User: The target is a bacterial Lrp/AsnC family transcriptional regulator.

Target sequence: MSVEAYVFIECDHSRSREVHDKLMKIAGVKEAKIVTGPYDIIAVVAASNFKVMGEVVISKIQKLNYVKRTLTNVIME

Starting nanobody: QVQLQESGGGLVQAGGSLRLSCAASGTIRRIIISGWYRQAPGKERELVASISSDGSTNYADSVKGRFTISRDNAKNTVYLQMNSLKPEDTAVYYCAVFELINPRRMQFRFYWGQGTQVTVSS

Predicted starting complex, target first:
């Protein structure tokens, strides 16, 4: 069973392109888009389960330079 | 929000022991996974040990049998007991949590601690 999520990423002003490019290199990140609104990037991520999602995928996203906060919304349908 | 503070790092001789602590504070809802990671100079940050809310644990192969993760839910604190330390264990050790902030919406947040240095001399 796999789990997918939208990850809403807040990053430092004017650094979204750099963060986006680094995101696309992370295993488990299927796509990422720079967006308008209260978050700077929305990514689609996948992992085999919630544990792997947090431990492996989200951890790598949130250690990137200029990433301030993330919010993970699991895709239910 | 959750804030994480690591403590217990330091300098130790090879073969020695250290116990790391990670205290969580702030607005804490439901921590579903707590973990210890480490990063040596020039290397990627790697998972060392994790403990899930059901009590299950996971360890990196390089530390199995030497390190033990545990938790005190009353204190919102996670521990890493590190025994039989080797120079290759030298790294900054980071605490991390994955928190379920809204179970109805299945929303999660991830938090890093600030890190604590562990140096193992030969």
């Amino acid at each position: 069973m796999s789990v997918e999520a939208y990850v809403f990423i807040e990053c430092d002003h004017s650094r979204s392109r750099e963060v986006h490019d680094k995101l696309m290199k992370i295993a488990g990140v299927k796509e990422a888009k720079i967006v308008t609104g209260p978050y700077d990037i929305i990514a689609v991520v996948a992992a085999s389960n919630f544990k792997v999602m947090g431990e492996v995928v989200i951890s790598k996203i949130q250690k990137l330079n200029y990433v301030k906060r993330t919010l993970t919304n699991v895709i239910m349908e | 929000q959750v804030q994480l503070q690591e403590s217990g790092g330091g300098l130790v001789q090879a073969g020695g022991s250290l116990r790391l602590s990670c205290a969580a504070s702030g607005t804490i809802r439901r921590i579903i996974i707590s973990g210890w990671y480490r990063q040596a100079p020039g290397k990627e940050r790697e998972l060392v040990a994790s403990i899930s809310s059901d009590g299950s644990t996971n360890y990196a192969d390089s530390v199995k049998g030497r390190f033990t993760i545990s938790r005190d839910n009353a204190k919102n604190t996670v521990y890493l007991q590190m025994n039989s330390l080797k120079p290759e264990d030298t790294a900054v050790y980071y605490c991390a949590v994955f928190e379920l902030i809204n179970p109805r919406r299945m929303q999660f947040r991830f938090y890093w601690g600030q890190g604590t240095q562990v140096t193992v001399s030969s």

Advisor: All structures and binding outcomes here are predicted from modeled complexes, not measured.

User: With residues numbered sequentially along each chain, how would the binder swap I33V change the interaction?

Advisor: It is predicted to strengthen it, so this becomes the template. In CDR1, the smaller Val33 touches target Lys51 and Glu55 just as isoleucine does, while binder Tyr37 and Leu47 stop packing against Glu55. These contacts don't explain the gain.

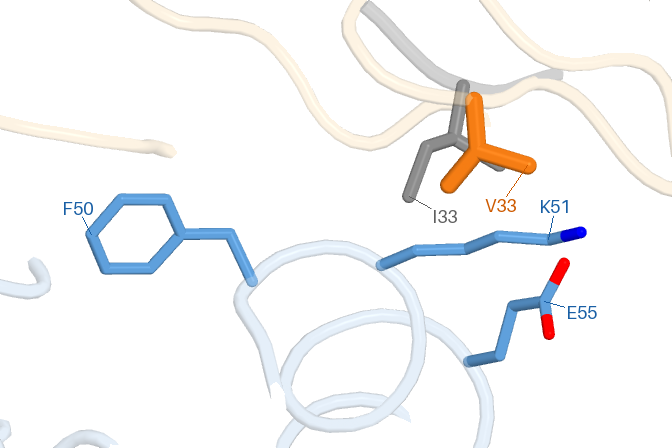
I33V near target Phe50, Lys51 and Glu55, with the old side chain gray, the new orange and the target blue. Here and below, any dashes link polar atoms that lie close in one sampled model; the text goes by what most predictions agree on, which may be fewer bonds.

User: Is the effect of S52F with R105H positive, negative or null?

Advisor: Strongly negative, by prediction. In CDR2, Ser52 hydrogen-bonds to target Lys51; Phe52 instead lies against Lys51 and Glu55. The binder shifts, moving its Val33 onto target Ile58. In CDR3, Arg105 has no steady contact, and histidine only grazes target Val74.

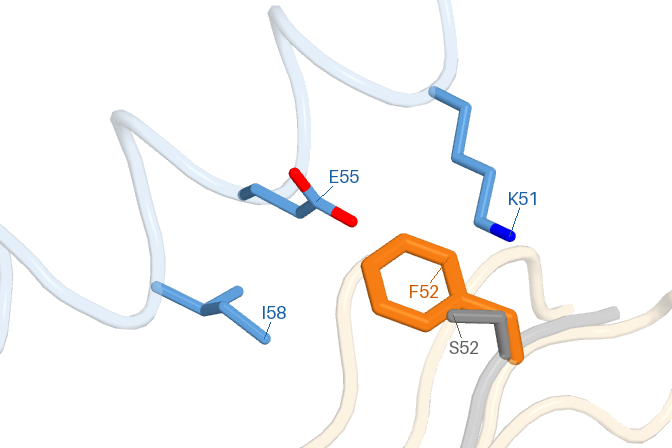
S52F near target Lys51, Glu55 and Ile58, with the old binder laid onto the new pose.

User: Is S52W with N58W an upgrade or a downgrade?

Advisor: A large predicted downgrade. Trp52 trades the serine's hydrogen bond for packing along target Lys51, Gly54, Glu55 and Ile58, and the binder shifts again. Binder Asn58 brushes Lys51, whereas Trp58 finds no steady partner. Broader contact at 52 evidently doesn't guarantee a better fit.

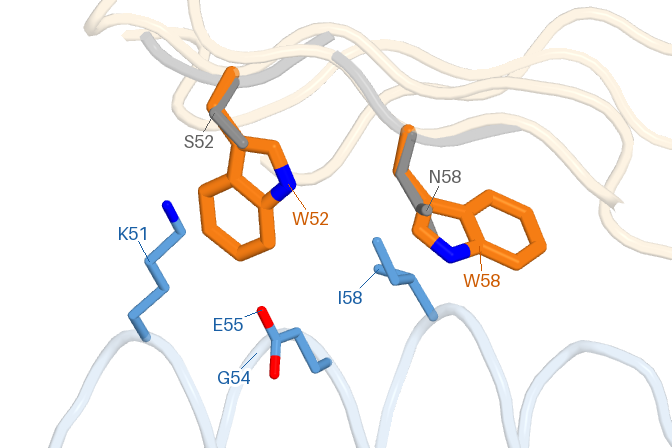
S52W and N58W with target Lys51, Gly54, Glu55 and Ile58, the old binder laid onto the new pose.

User: What would S50T with F110K do?

Advisor: They would greatly weaken predicted binding, leaving no reliable pose. Ser50 in CDR2 hydrogen-bonds to target Glu55, and Phe110 in CDR3 covers target Gly54, Ile58, Ser59 and Gln62. A charged lysine probably suits that uncharged patch poorly, though threonine's extra methyl could also interfere.

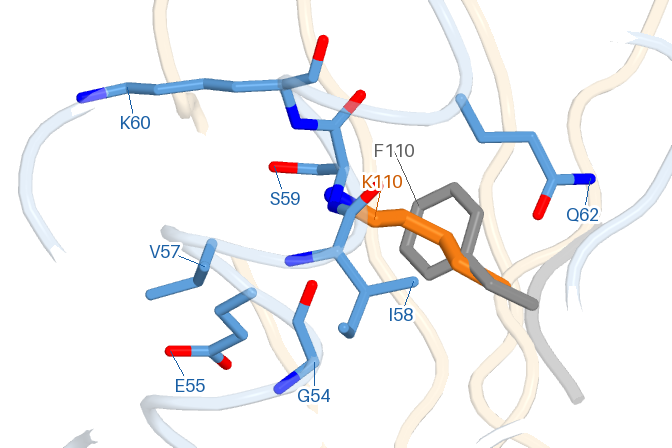
F110K laid onto the earlier pose, near target Gly54, Glu55, Ile58, Ser59 and Gln62.

User: What is the effect of S50K with Q107L?

Advisor: Sharply negative in the prediction, with no dependable placement. Lys50 might complement target Glu55 in charge, but is much longer than the serine bonded there. In CDR3, Gln107 touches target Leu71 and hydrogen-bonds to Asn73, a bond leucine's side chain cannot make. Either swap could be responsible.

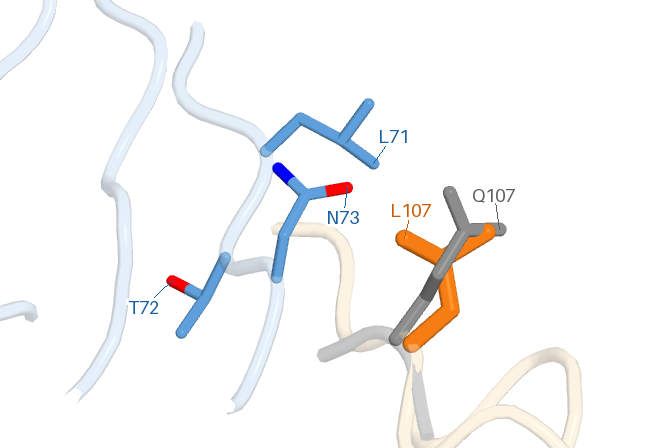
Q107L beside target Leu71, Thr72 and Asn73.

User: Is S52F alone an upgrade or a downgrade?

Advisor: A large predicted downgrade on this template, even without R105H. The ring again replaces the hydrogen bond to target Lys51 with packing on Lys51 and Glu55. Binder Val33 leaves both for Ile58, and binder Tyr37 moves its hydrogen bond from the backbone of Glu55 to that of Ile58. The rest of this binder seems ill-suited to the shift.

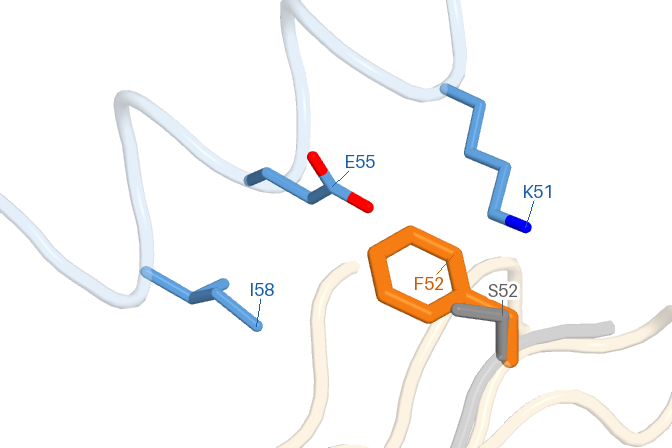
S52F near target Lys51, Glu55 and Ile58, with the old binder laid onto the new pose.

User: How would V33F with S50H change the interaction?

Advisor: They are expected to weaken it greatly, and no trustworthy pose emerges. Binder Val33 and Ser50 both meet target Glu55, so two rings in place of these small side chains may crowd the helix.

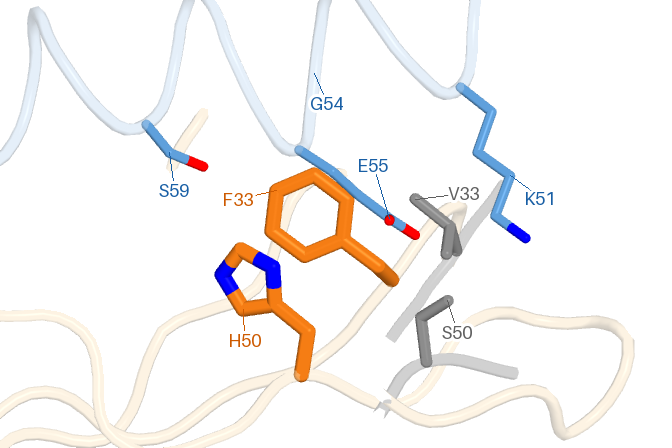
V33F and S50H near target Lys51, Gly54, Glu55 and Ser59.

User: Is the effect of F98T with Y111Q positive or negative?

Advisor: Strongly negative, as modeled. In CDR3, Phe98 rests on target Gly54 and Ile58, while the smaller threonine makes no lasting contact. Binder Tyr111 only skims target Gln62; Gln111 meets target Arg69 as the binder shifts. Losing the ring over the helix may outweigh that new contact.

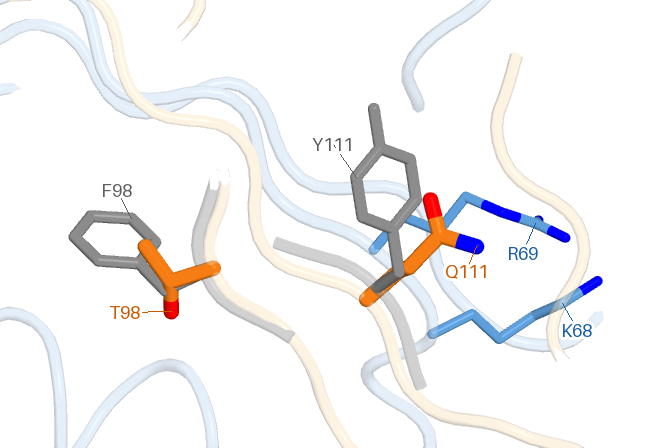
F98T and Y111Q with target Lys68 and Arg69, the old binder laid onto the new pose.

User: Is S52R with Y111F an upgrade or a downgrade?

Advisor: A steep predicted downgrade, without a credible pose. Arginine puts a positive charge where binder Ser52 bonds to target Lys51, so repulsion is plausible. Phe111 merely drops a hydroxyl from a peripheral binder residue, but the swaps aren't separated.

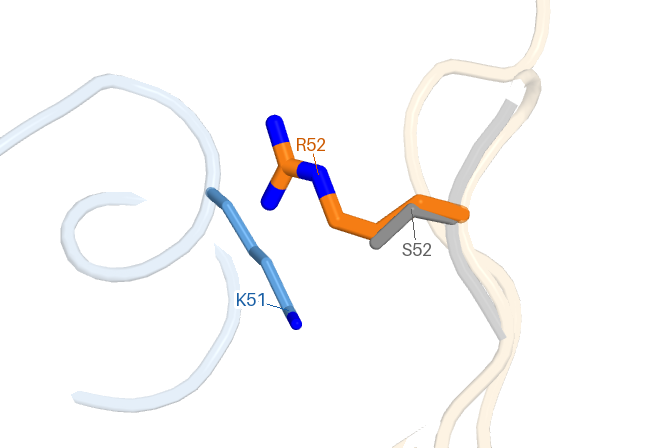
S52R laid onto the earlier pose, beside target Lys51.

User: What would R109L do to the interaction?

Advisor: It would weaken it severely in the prediction, leaving the binder's placement uncertain. Arg109 in CDR3 sits near target Arg69, so removing its charge looks attractive. But it also lies against target Leu71, and a shorter, branched leucine may not reproduce that fit.

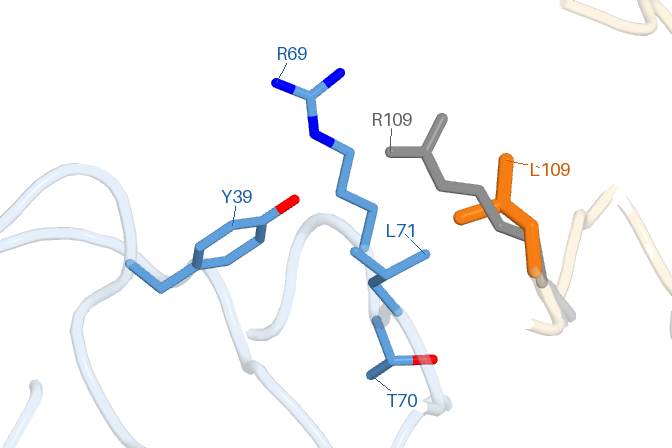
R109L near target Tyr39, Arg69, Thr70 and Leu71.

User: What is the effect of F98H?

Advisor: Predicted to be strongly negative, with no reliable pose. Histidine keeps a ring but is smaller and more polar than binder Phe98. The surface at target Gly54 and Ile58 appears to want a larger, hydrophobic cover.

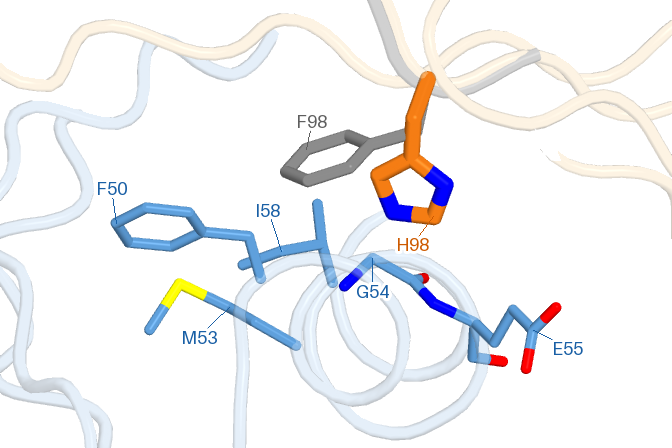
F98H laid onto the earlier pose, near target Phe50, Met53, Gly54, Glu55 and Ile58.

User: Is V33S with F110Y an upgrade or a downgrade?

Advisor: A major predicted downgrade, and the pose is unresolved. Ser33 removes nonpolar bulk from the contact with target Lys51 and Glu55, while Tyr110 adds a hydroxyl to the ring covering target Ile58. Either added polarity might be costly.

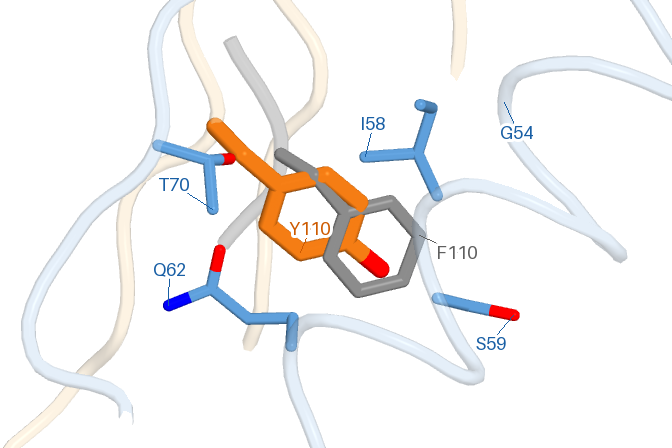
F110Y near target Gly54, Ile58, Ser59, Gln62 and Thr70.

User: How would F110K with Y111N change things?

Advisor: They would greatly weaken modeled binding, again with no dependable pose. Both binder rings go, but Tyr111 hardly reaches target Gln62, whereas Phe110 spans Gly54 to Gln62. That makes F110K the likelier cause, though it is never tested alone.

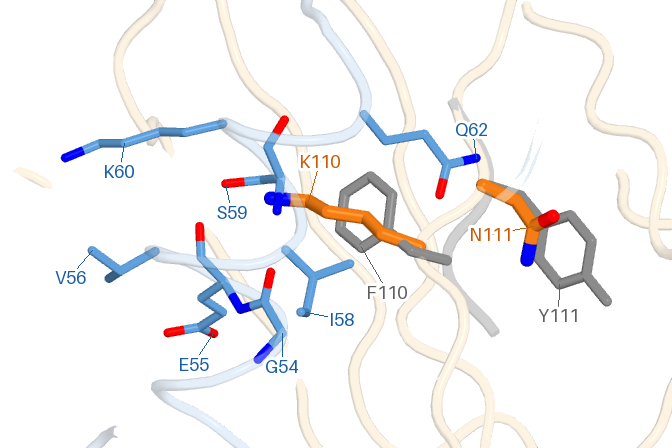
F110K and Y111N laid onto the earlier pose, near target Gly54, Glu55, Ile58, Ser59 and Gln62.

User: Is the effect of F98W with M106P positive or negative?

Advisor: Positive, by prediction, and both enter the template. Trp98 keeps phenylalanine's contacts with target Gly54 and Ile58, reaches Thr72 and hydrogen-bonds to the backbone of Phe50. In CDR3, Pro106 preserves methionine's packing and backbone bond with target Val74, while touching Met76 instead of Phe50. A larger ring and a stiffer loop may both help, but neither is isolated.

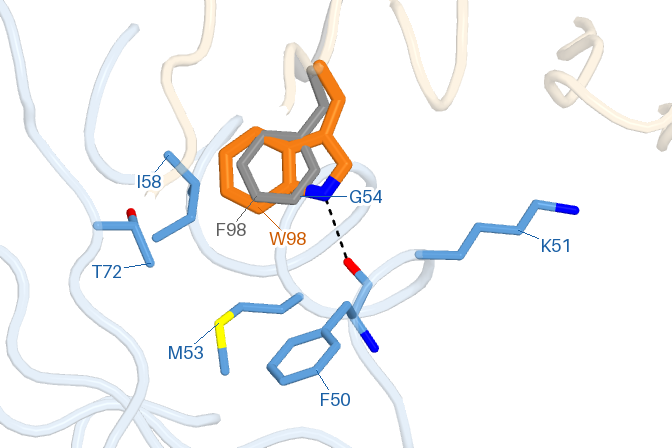
F98W near target Phe50, Lys51, Met53, Gly54, Ile58 and Thr72.

User: Is R109A an upgrade or a downgrade?

Advisor: A predicted downgrade. Alanine removes the like charge near target Arg69, but gives up the packing on Leu71 and only grazes Thr70. Binder Phe108 also stops packing against target Thr72. In this pose, arginine's reach seems worth its charge.

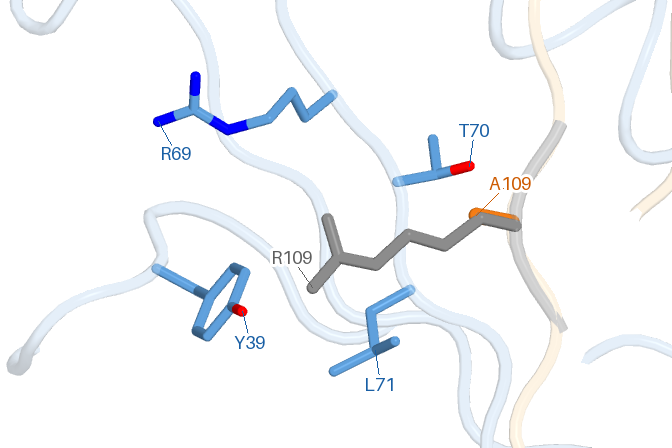
R109A near target Tyr39, Arg69, Thr70 and Leu71.

User: How would S52F with R109A change the interaction?

Advisor: They are predicted to strengthen it, and both join the template. Ser52 by now only brushes target Lys51, whereas Phe52 lies across Lys51, Glu55 and Ile58. The binder shifts, bringing its Val33 and Tyr37 to Ile58, and Ala109 lightly touches target Thr70 and Leu71 without arginine's charge near Arg69.

Each swap has lost on its own, though S52F did so on an earlier template. Perhaps the shift pays off only with a small residue at 109, with Trp98 and Pro106, or with all three.

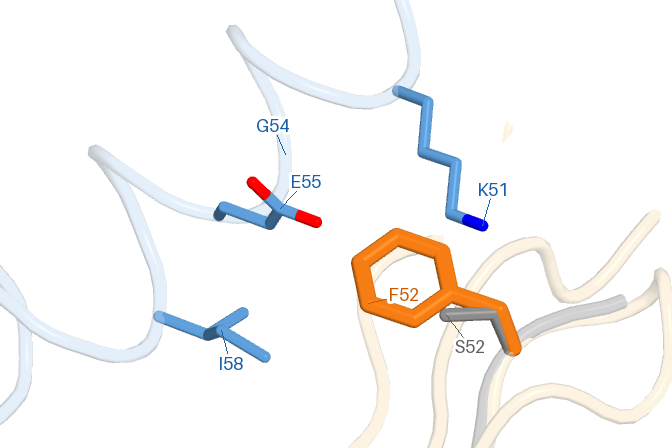
S52F near target Lys51, Gly54, Glu55 and Ile58, with the old binder laid onto the new pose.

User: What is the effect of F52K with P106W?

Advisor: Strongly negative in the prediction, with no trustworthy pose. Lys52 replaces the ring on the target helix with a positive charge near Lys51. Trp106 may be too bulky where proline meets target Phe50 and Val74. Either could explain the loss.

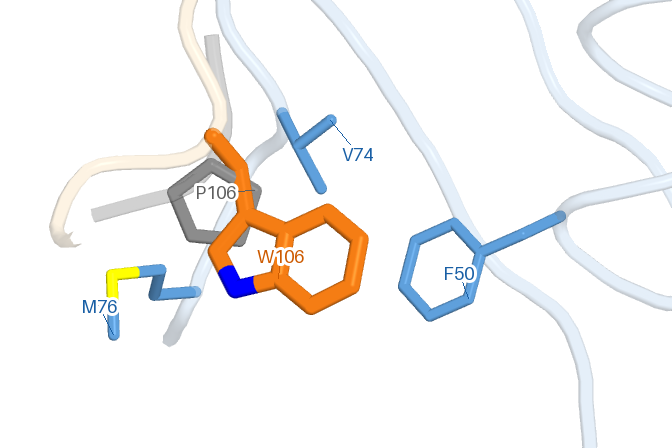
P106W near target Phe50, Val74 and Met76.

User: Which design is best overall?

Advisor: The one carrying I33V, S52F, F98W, M106P and R109A. It has a confidently modeled interface and is predicted to bind far better than the start.

Final sequence: QVQLQESGGGLVQAGGSLRLSCAASGTIRRIIVSGWYRQAPGKERELVASIFSDGSTNYADSVKGRFTISRDNAKNTVYLQMNSLKPEDTAVYYCAVWELINPRRPQFAFYWGQGTQVTVSS

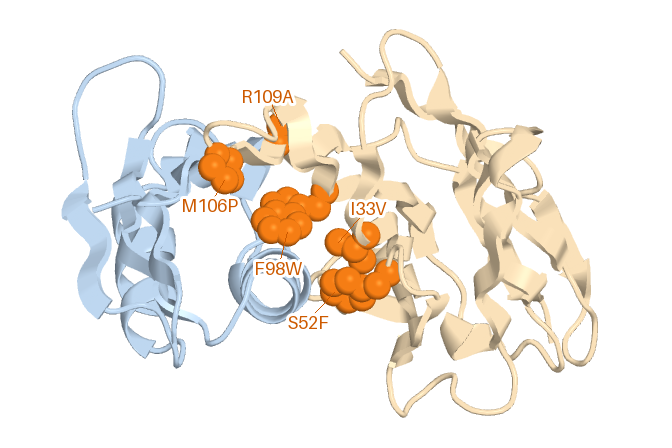
The final complex, target pale blue and binder pale orange, with side chains that differ from the start as orange spheres.

User: What does this target want from a binder?

Advisor: The predictions favor hydrophobic cover for the target helix around Gly54 and Ile58, supplied by binder Val33, Phe52, Trp98 and Phe110. They also favor CDR3 pairing with the target strand, through backbone bonds from binder Pro106, Phe108 and Phe110 to Val74, Thr72 and Thr70.

Polar partners complete the modeled interface. Binder Gln107 bonds to target Asn73, and binder Asp54 and Ser56 engage target Lys51. Framework residues Tyr37, Gln39, Arg45 and Trp112 hydrogen-bond along the target from Ile58 to Lys68.

The predictions disfavor a smaller, polar residue at binder position 98. On evidence from paired swaps only, they also discourage positive charge at 52 or 110, replacing Ser50, and bulky rings at 33 or 106. Phe52 and Ala109 are favored as a pair, alongside Trp98 and Pro106.